# Antibody Fv variants against a DUF2853 domain-containing protein

The target was a DUF2853 domain-containing protein, possibly just one domain of it, with this sequence: MADASAYAENIKKYANGGYNQAAAEKIVGHLGIALRNKDSSIVACSDSGELDRVREKWCRGKLGLAEKQGELDAAIKTICDRMSAEGGQKSRVTFYYLLAEHFGKLPELGS

The site was a short, charged loop and the helices beside it, and the starting binder was this antibody Fv: VH: EVQLVQSGAEVKKPGSSVKVSCKASGYTFSTYAISWVRQAPGQGLEWMGEIFPLIGTAYYAQKFQGRVTITADESTSTAYMELSSLRSEDTAVYYCARWGISRRSLQYWGQGTLVTVSS VL: NFMLTQPHSVSESPGKTVTISCTRSSGSIRRYGVQWYQQRPGSAPTTVIYRNNQRPSGVPDRFSGSIDSSSNSASLTISGLKTEDEADYYCQSIDWTTDSGVFGGGTKLTVL

Modelled complex:
């Protein structure tokens, strides 16, 4: 299992529900070596190309979401706004976690 | 309570445009999409398009691409649908309805606006 | 880019059970989901089933929805049929390619 302990406090800061450690570990494992690079370990909400990849690869790909594109993009905007307190440095692990929480996918992800 | 109240019936000539309004109340306007659905006399429901006010993006059915414009004014919690180059077959009742993510359905509908296109 | 096909009409006697089908021409109906709407003459539609088989508050439990993945179809089932159930019924599903909500052609239910 991938170690998610470094991200737990940041996730708890923004999460609406209880912390799902197993889901966080799955997200860290999914992201892999991308977390070793500062630029790829954060999400730039001003970069539409990056947000498109989050929608297509994380939301539609890994989470298997069949929601409309507008619904996925609205959720991404909501997460961007919620994390805005940290300026332009938004942890990718936390961002992916909050999207999974938003769509009720944490239980499935942490199984 | 959630309400969607639409503008009144309209009679239009072929070749003109119509703009129907849909004023939302009872919820945070930006958090839900507003869809537009029409129904010609004796016919079924036909999805025209929708807007997501939070992101300002509208999506349109292919059939209406180029003739329909859907907008939203967050300050008045009002969505608009404008259909141009009207033809007699555009005679229909036009509904707005709120699309919800958690239920993935059109749960709240406006009362409908009859648009009659005749010379 | 897909179609939803419903029977044009169905009829059944009060107290009996009726099933209205909705077949999706392409893409998994289970994955994209189905909603069902009831429309009485002169009224806006109302939701009777969302997310395949869930009932909104206030919809009687004699309304139920189901999916058959092998035929790529959904069904609306109304048991204990009442005359007030006489209405048009529409299924709806999602089209990712246009980000739209496609409706079936509608089914007129007559209660005799």
């Amino acid at each position: 299992m991938a170690d998610a302990s470094a991200y737990a406090e940041n996730i708890k800061k923004y999460a609406n529900g209880g912390y799902n450690q197993a889901a966080a570990e799955k997200i860290v494992g999914h992201l892999g070596i991308a977390l070793r690079n500062k630029d790829s370990s954060i999400v730039a909400c001003s970069d539409s190309g990056e947000l498109d990849r989050v929608r297509e690869k994380w939301c539609r790909g890994k989470l298997g979401l069949a929601e409309k594109q507008g619904e996925l993009d609205a959720a991404i905007k909501t997460i961007c706004d919620r994390m805005s307190a940290e300026g332009g440095q938004k942890s990718r692990v936390t961002f992916y976690y909050l999207l999974a929480e938003h769509f009720g996918k944490l239980p499935e992800l942490g199984s | 309570e959630v309400q969607l109240v639409q503008s009144g019936a309209e009679v239009k000539k072929p070749g003109s445009s119509v703009k129907v309004s849909c004023k939302a109340s009872g919820y945070t306007f930006s958090t839900y999409a507003i869809s537009w659905v029409r129904q010609a006399p004796g016919q079924g429901l036909e999805w025209m398009g929708e807007i997501f006010p939070l992101i300002g993006t509208a999506y349109y059915a292919q059939k209406f691409q180029g003739r329909v414009t859907i907008t939203a004014d967050e300050s008045t919690s009002t969505a608009y649908m404008e259909l141009s180059s009207l033809r007699s077959e555009d005679t229909a009742v036009y509904y707005c309805a709120r699309w919800g993510i958690s239920r993935r359905s059109l749960q709240y509908w406006g009362q409908g606006t009859l648009v009659t296109v005749s010379s | 880019n897909f179609m939803l096909t419903q029977p044009h009409s169905v009829s059944e006697s009060p107290g009996k059970t009726v099933t209205i089908s909705c077949t999706r021409s392409s893409g998994s109906i289970r994955r994209y989901g189905v909603q069902w709407y009831q429309q009485r003459p002169g009224s806006a539609p109302t939701t009777v089933i969302y997310r395949n088989n869930q009932r909104p508050s206030g919809v009687p439990d004699r309304f139920s929805g189901s999916i058959d993945s092998s035929s790529n179809s959904a069904s609306l089932t109304i048991s204990g049929l009442k005359t007030e159930d006489e209405a048009d019924y529409y299924c709806q599903s999602i089209d990712w390619t246009t980000d739209s909500g496609v409706f079936g052609g509608g089914t007129k239910l007559t209660v005799l």

Residues are numbered sequentially along each chain, and binder residues are labelled heavy or light. The target's loop held Ala66, Glu67 and Lys68, and the following helix began at Gln69. All structures and binding outcomes here were computed by a model, and none was measured in the laboratory.

Step 1. The change was tyrosine in place of heavy Phe52, which lay against target Lys68, Gly70 and Glu71. Predicted affinity rose, and the variant became the running best. Tyrosine still touched Gly70 and Glu71 but left Lys68. Its hydroxyl may have suited the polar surroundings, though no new contact explained the gain.

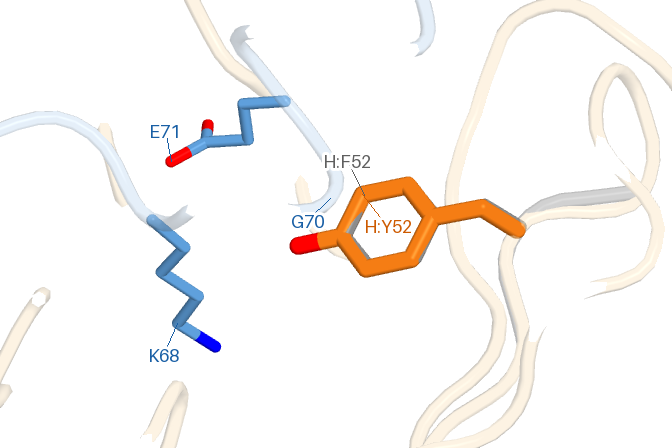
Tyrosine (orange) in place of heavy Phe52 (gray), with target Lys68, Gly70 and Glu71 (blue). The close-ups each come from a single predicted structure, whose polar contacts are dashed; the description keeps to bonds found in a majority of the models.

Step 2. Tyrosine was put in place of heavy Glu50, which formed a salt bridge with target Lys68. This was predicted to diminish binding greatly and was dropped. The model could not place the variant reliably. A bulky, neutral ring probably left the lysine without its countercharge.

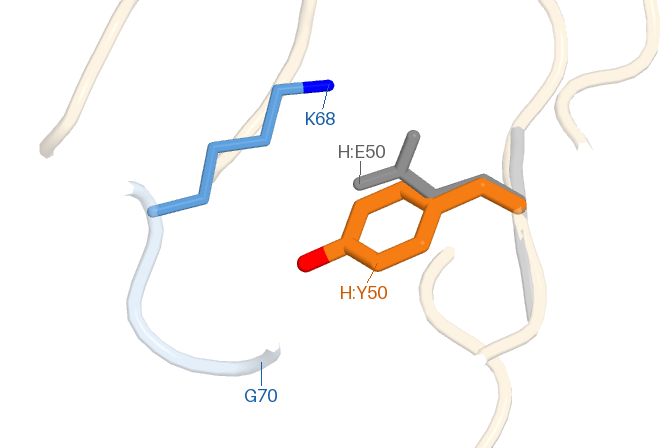
Tyrosine in place of heavy Glu50, overlaid on the earlier pose, with target Lys68 and Gly70.

Step 3. Tryptophan went in place of heavy Leu54, which rested on target Ala74 and Lys77. Predicted affinity fell steeply, so leucine stayed. No dependable complex emerged, perhaps because the indole was too large to fit against the helix.

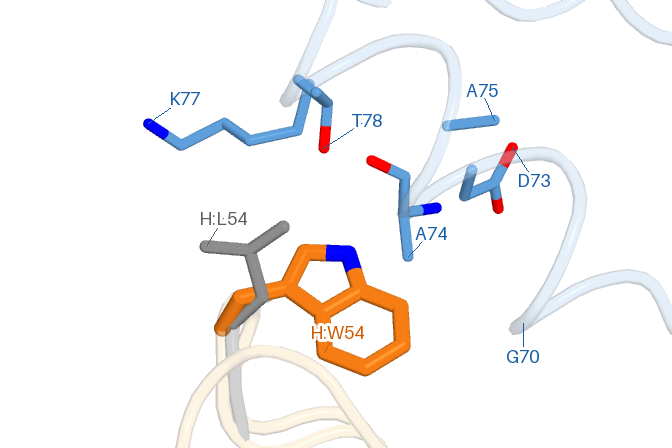
Tryptophan in place of heavy Leu54, overlaid on the earlier pose, with target Ala74, Lys77 and Thr78.

Step 4. Two changes came together: arginine in place of heavy Tyr52, which touched target Gly70 and Glu71, and phenylalanine in place of heavy Leu54, which touched target Ala74 and Lys77. The pair was discarded after a large fall in predicted affinity. The binding geometry became uncertain, and either a lost ring at the first position or crowding at the second could have been responsible.

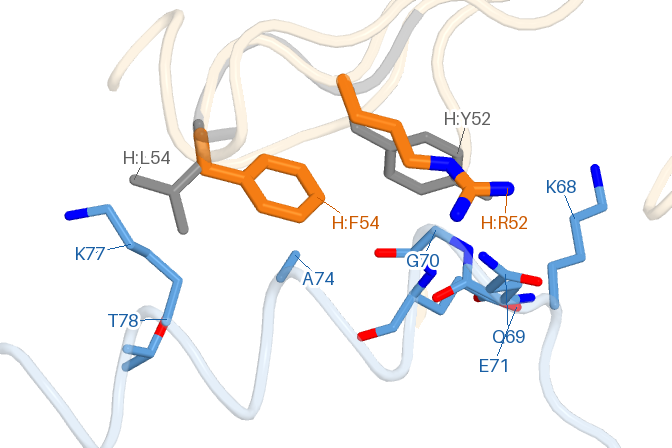
Heavy Arg52 and Phe54, overlaid on the earlier pose, with target Gly70, Glu71, Ala74 and Lys77.

Step 5. Isoleucine in place of heavy Glu50, the partner of target Lys68, was combined with arginine in place of heavy Tyr52, which covered target Gly70 and Glu71. Together they were predicted to diminish binding severely, and neither was kept. The model found no convincing arrangement. Removing an acid and adding a base near Lys68 may have repelled it, but the two effects were not separated.

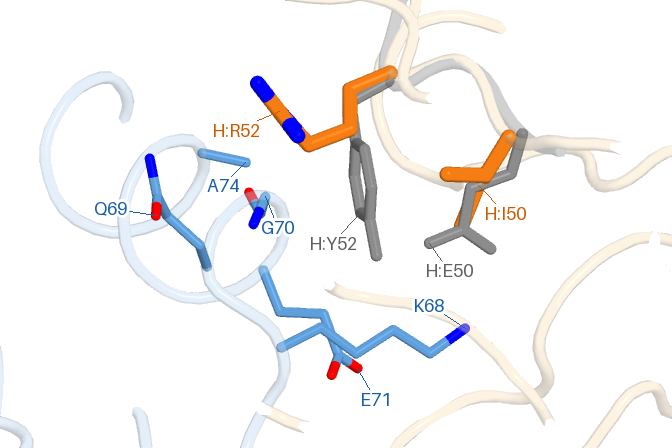
Heavy Ile50 and Arg52, overlaid on the earlier pose, with target Lys68, Gly70 and Glu71.

Step 6. This step put phenylalanine in place of heavy Tyr52 and threonine in place of heavy Tyr59. Both tyrosines touched target Gly70, and the first also met Glu71. Predicted affinity fell far below the running best, which stood. The variant had no reliable placement, yet differed from the starting design only at heavy position 59, suggesting that the ring there mattered.

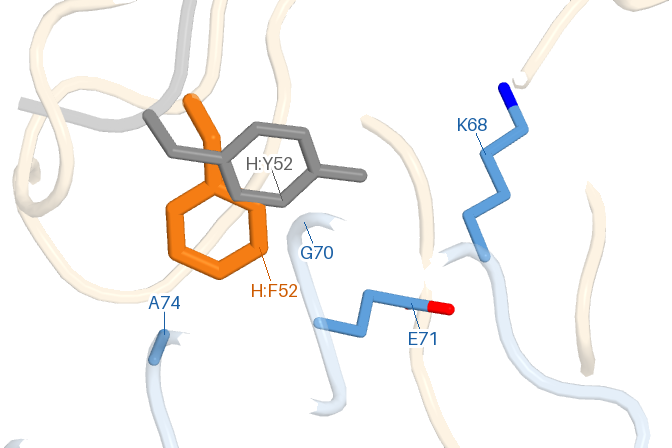
Phenylalanine in place of heavy Tyr52, with target Lys68, Gly70 and Glu71.

Step 7. Arginine was tried in place of light Asp99, which touched target Lys68 and hydrogen-bonded to the backbone of Gln69 and Gly70. A sharp fall in predicted affinity ruled it out. The complex was poorly defined. Arginine cannot accept hydrogen bonds from backbone amides as aspartate does, and its charge probably opposed the lysine.

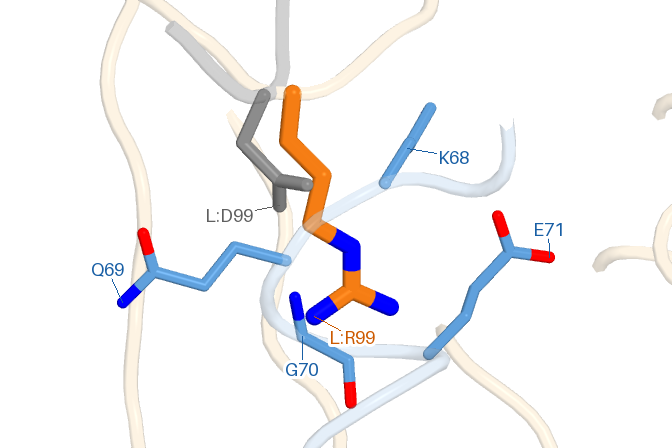
Arginine in place of light Asp99, overlaid on the earlier pose, with target Lys68, Gln69 and Gly70.

Step 8. Histidine went in place of heavy Tyr59, which lay over target Gly70. The change was predicted to diminish binding and was not retained. Its contacts could not be assigned with confidence. Glycine leaves the helix backbone exposed, and a smaller, more polar ring may have covered it less well.

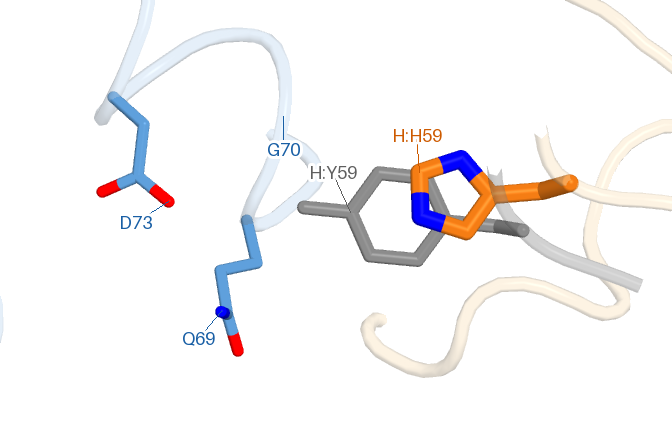
Histidine in place of heavy Tyr59, with target Gln69, Gly70 and Asp73.

Step 9. The change was asparagine in place of heavy Tyr52, the ring against target Gly70 and Glu71. Predicted affinity fell a long way, and tyrosine remained. The model settled on no trustworthy pose, plausibly because a short amide could not replace the broad aromatic face.

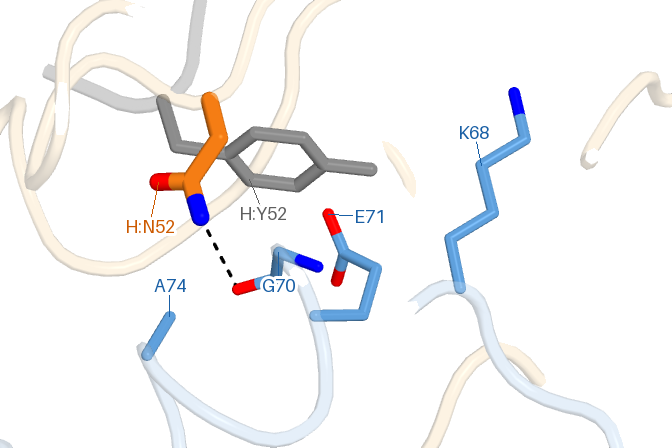
Asparagine in place of heavy Tyr52, with target Gly70, Glu71 and Ala74.

Step 10. Asparagine was put in place of heavy Arg104, which hydrogen-bonded to the backbone of target Ala66. Predicted affinity fell, leaving the running best as it was. Asparagine, probably too short, made no lasting contact. Heavy Arg103 came against target Glu67, while heavy Trp99 lost its packing and hydrogen bond with target Glu71.

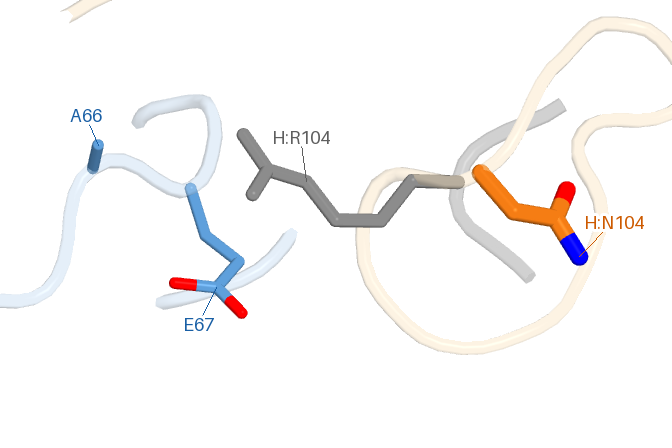
Asparagine in place of heavy Arg104, with target Ala66 and Glu67.

Step 11. Isoleucine in place of heavy Leu54, which touched target Ala74 and Lys77, was paired with asparagine in place of heavy Arg104, which bonded to the target's Ala66 backbone. The pair was predicted to boost binding, and both were carried forward. Isoleucine kept leucine's contacts and added target Thr78. Asparagine again found no partner, and heavy Trp99 let go of target Lys68 and Glu71. Since asparagine alone had been unfavorable, the gain pointed to isoleucine, whose branching nearer the backbone may have fitted the helix better.

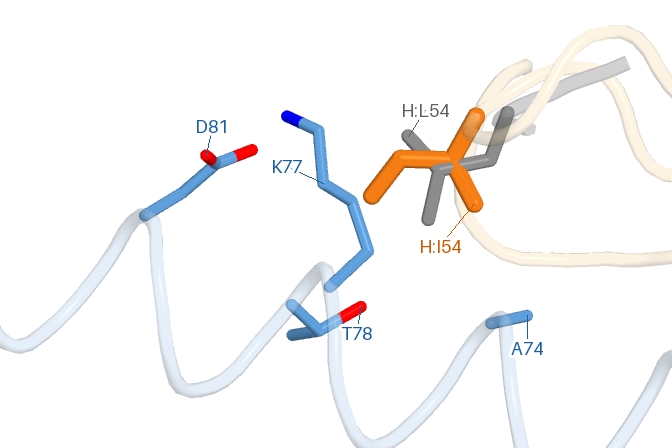
Isoleucine in place of heavy Leu54, with target Ala74, Lys77 and Thr78.

Step 12. Isoleucine went in place of light Asp99, which lay against target Lys68 and Gln69 and bonded to the backbone of Gln69 and Gly70. This was predicted to diminish binding greatly, so aspartate stayed. No credible pose resulted, and a hydrocarbon side chain could not have supplied those hydrogen bonds, a likely cause of the loss.

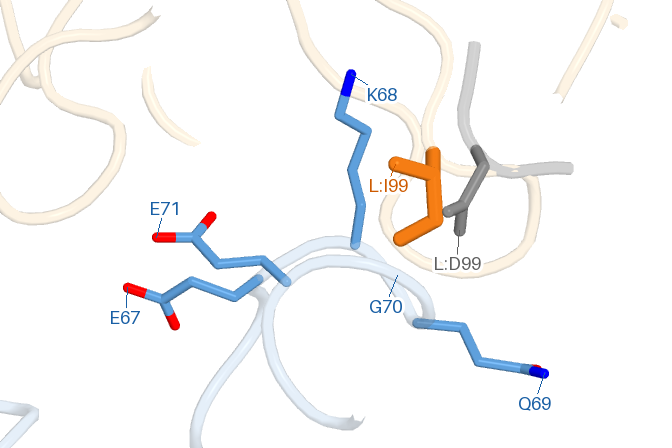
Isoleucine in place of light Asp99, overlaid on the earlier pose, with target Lys68, Gln69 and Gly70.

Step 13. Serine was tried in place of light Trp96, which touched target Arg60, Ala66 and Lys68. Predicted affinity rose, giving a new running best. Serine's backbone hydrogen-bonded to target Arg60 and to the backbone of Gln69, and light Arg31 gained contact with target Ala66. Removing the indole may have let the binder's loop settle closer.

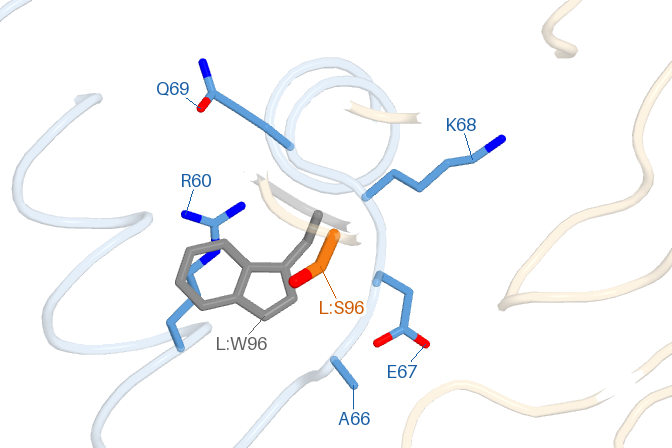
Serine in place of light Trp96, with target Arg60, Ala66 and Gln69.

Step 14. Serine went in place of heavy Ile55, which leaned on target Asp73 and Lys77. Predicted affinity held about level, and isoleucine was retained. Serine made no persistent contact, but heavy Tyr52 gained a hydrogen bond to the backbone of target Glu71, possibly offsetting the lost packing.

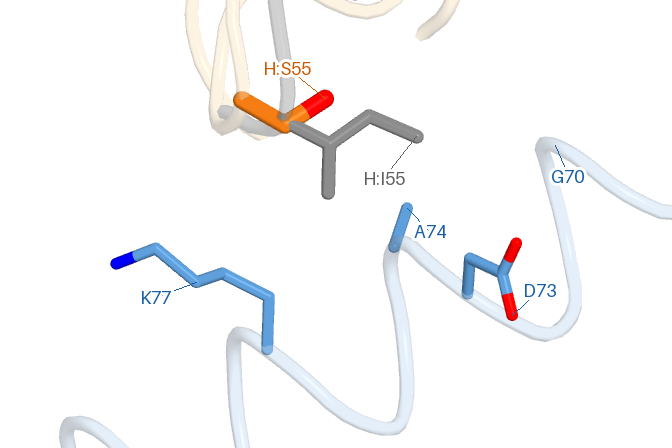
Serine in place of heavy Ile55, with target Asp73 and Lys77.

Step 15. The changes were histidine in place of heavy Arg103 and leucine in place of light Arg31. The heavy arginine touched target Ala66, formed a salt bridge with Glu67 and bonded through its backbone to Glu71. The light one touched target Ala66 and bonded to the Gly64 backbone. With predicted affinity essentially unchanged, neither was adopted. Histidine had no stable partner, while leucine still met Ala66. Heavy Ser102 lost its backbone bond to target Glu71, but new packing may have compensated: heavy Trp99 against target Lys68 and Glu71, and heavy Ile101 against target Glu67.

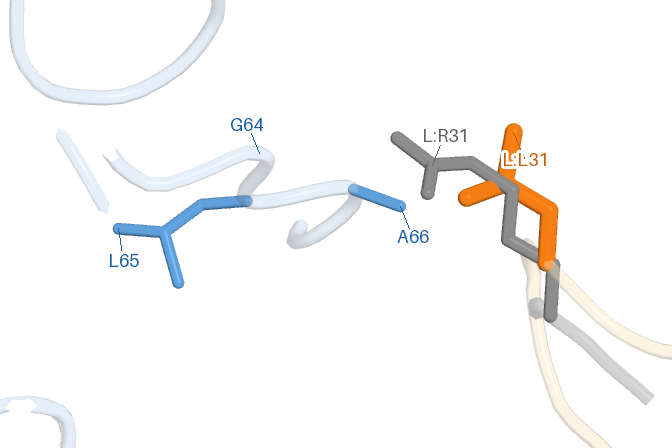
Leucine in place of light Arg31, with target Gly64, Leu65 and Ala66.

Step 16. Arginine in place of heavy Asn104 came with threonine in place of light Gly101. Neither old residue had consistently touched the target. The combination was predicted to boost binding and was kept. Arginine formed a salt bridge with target Glu67, and threonine hydrogen-bonded to target Lys68. Heavy Tyr52, Ile101 and Ser102 gained contacts with target Ala74, His102 and Phe103, respectively. Heavy Arg103 released Glu67, and light Ser96 lost its bond to target Arg60. Either new link to the charged loop could have contributed.

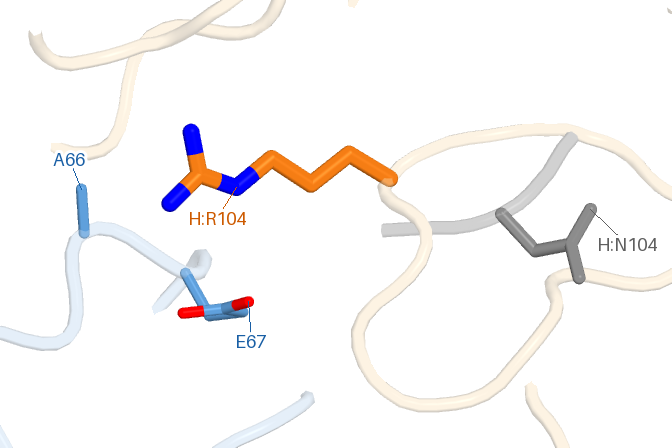
Arginine in place of heavy Asn104, with target Ala66 and Glu67.

Step 17. Aspartate was put in place of heavy Ile54, which sat against target Ala74, Lys77 and Thr78. Predicted affinity fell sharply, and the change was rejected. Aspartate touched only Lys77, without a salt bridge. Heavy Tyr52 lost target Ala74, and heavy Ser102 lost its bond to target Phe103. The patch apparently favored nonpolar packing despite the nearby lysine.

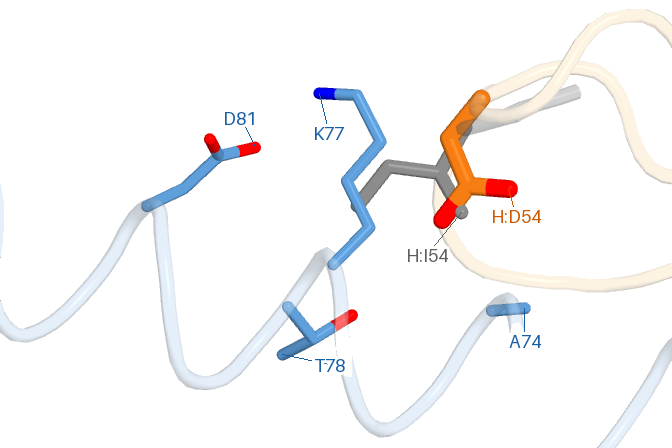
Aspartate in place of heavy Ile54, with target Ala74, Lys77, Thr78 and Asp81.

The best design overall came from step 16, with predicted affinity far above the start and a confidently modelled interface. It carried heavy Tyr52 and Ile54 and light Ser96 and Thr101, with heavy Arg104 restored: VH: EVQLVQSGAEVKKPGSSVKVSCKASGYTFSTYAISWVRQAPGQGLEWMGEIYPIIGTAYYAQKFQGRVTITADESTSTAYMELSSLRSEDTAVYYCARWGISRRSLQYWGQGTLVTVSS VL: NFMLTQPHSVSESPGKTVTISCTRSSGSIRRYGVQWYQQRPGSAPTTVIYRNNQRPSGVPDRFSGSIDSSSNSASLTISGLKTEDEADYYCQSIDSTTDSTVFGGGTKLTVL

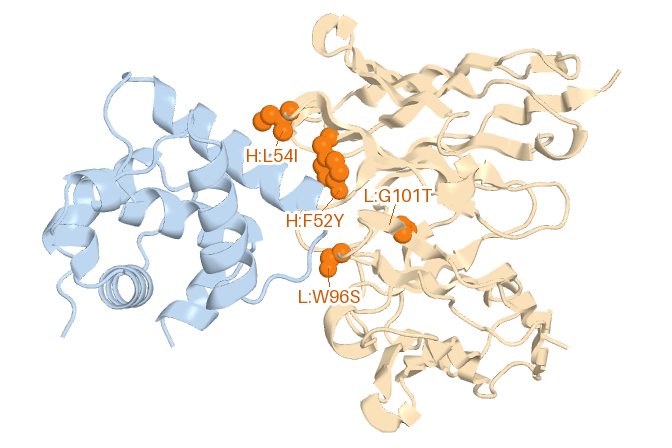
The final complex, with the target pale blue, the binder pale orange and side chains that differ from the start as orange spheres.

At the target's loop, the predictions favored complementary charges and hydrogen bonds: glutamate at heavy 50 for target Lys68, and aspartate at light 99 for the backbone just beyond it. Arginine at heavy 104 and threonine at light 101, facing target Glu67 and Lys68, were favored as a pair, and a small serine was preferred to tryptophan at light 96. Along the helix, they favored tyrosines at heavy 52 and 59 over target Gly70, and a compact, branched hydrophobe at heavy 54, while heavy 55 tolerated serine. They argued against removing either acid, shrinking either tyrosine, or putting a large ring or a negative charge at heavy 54.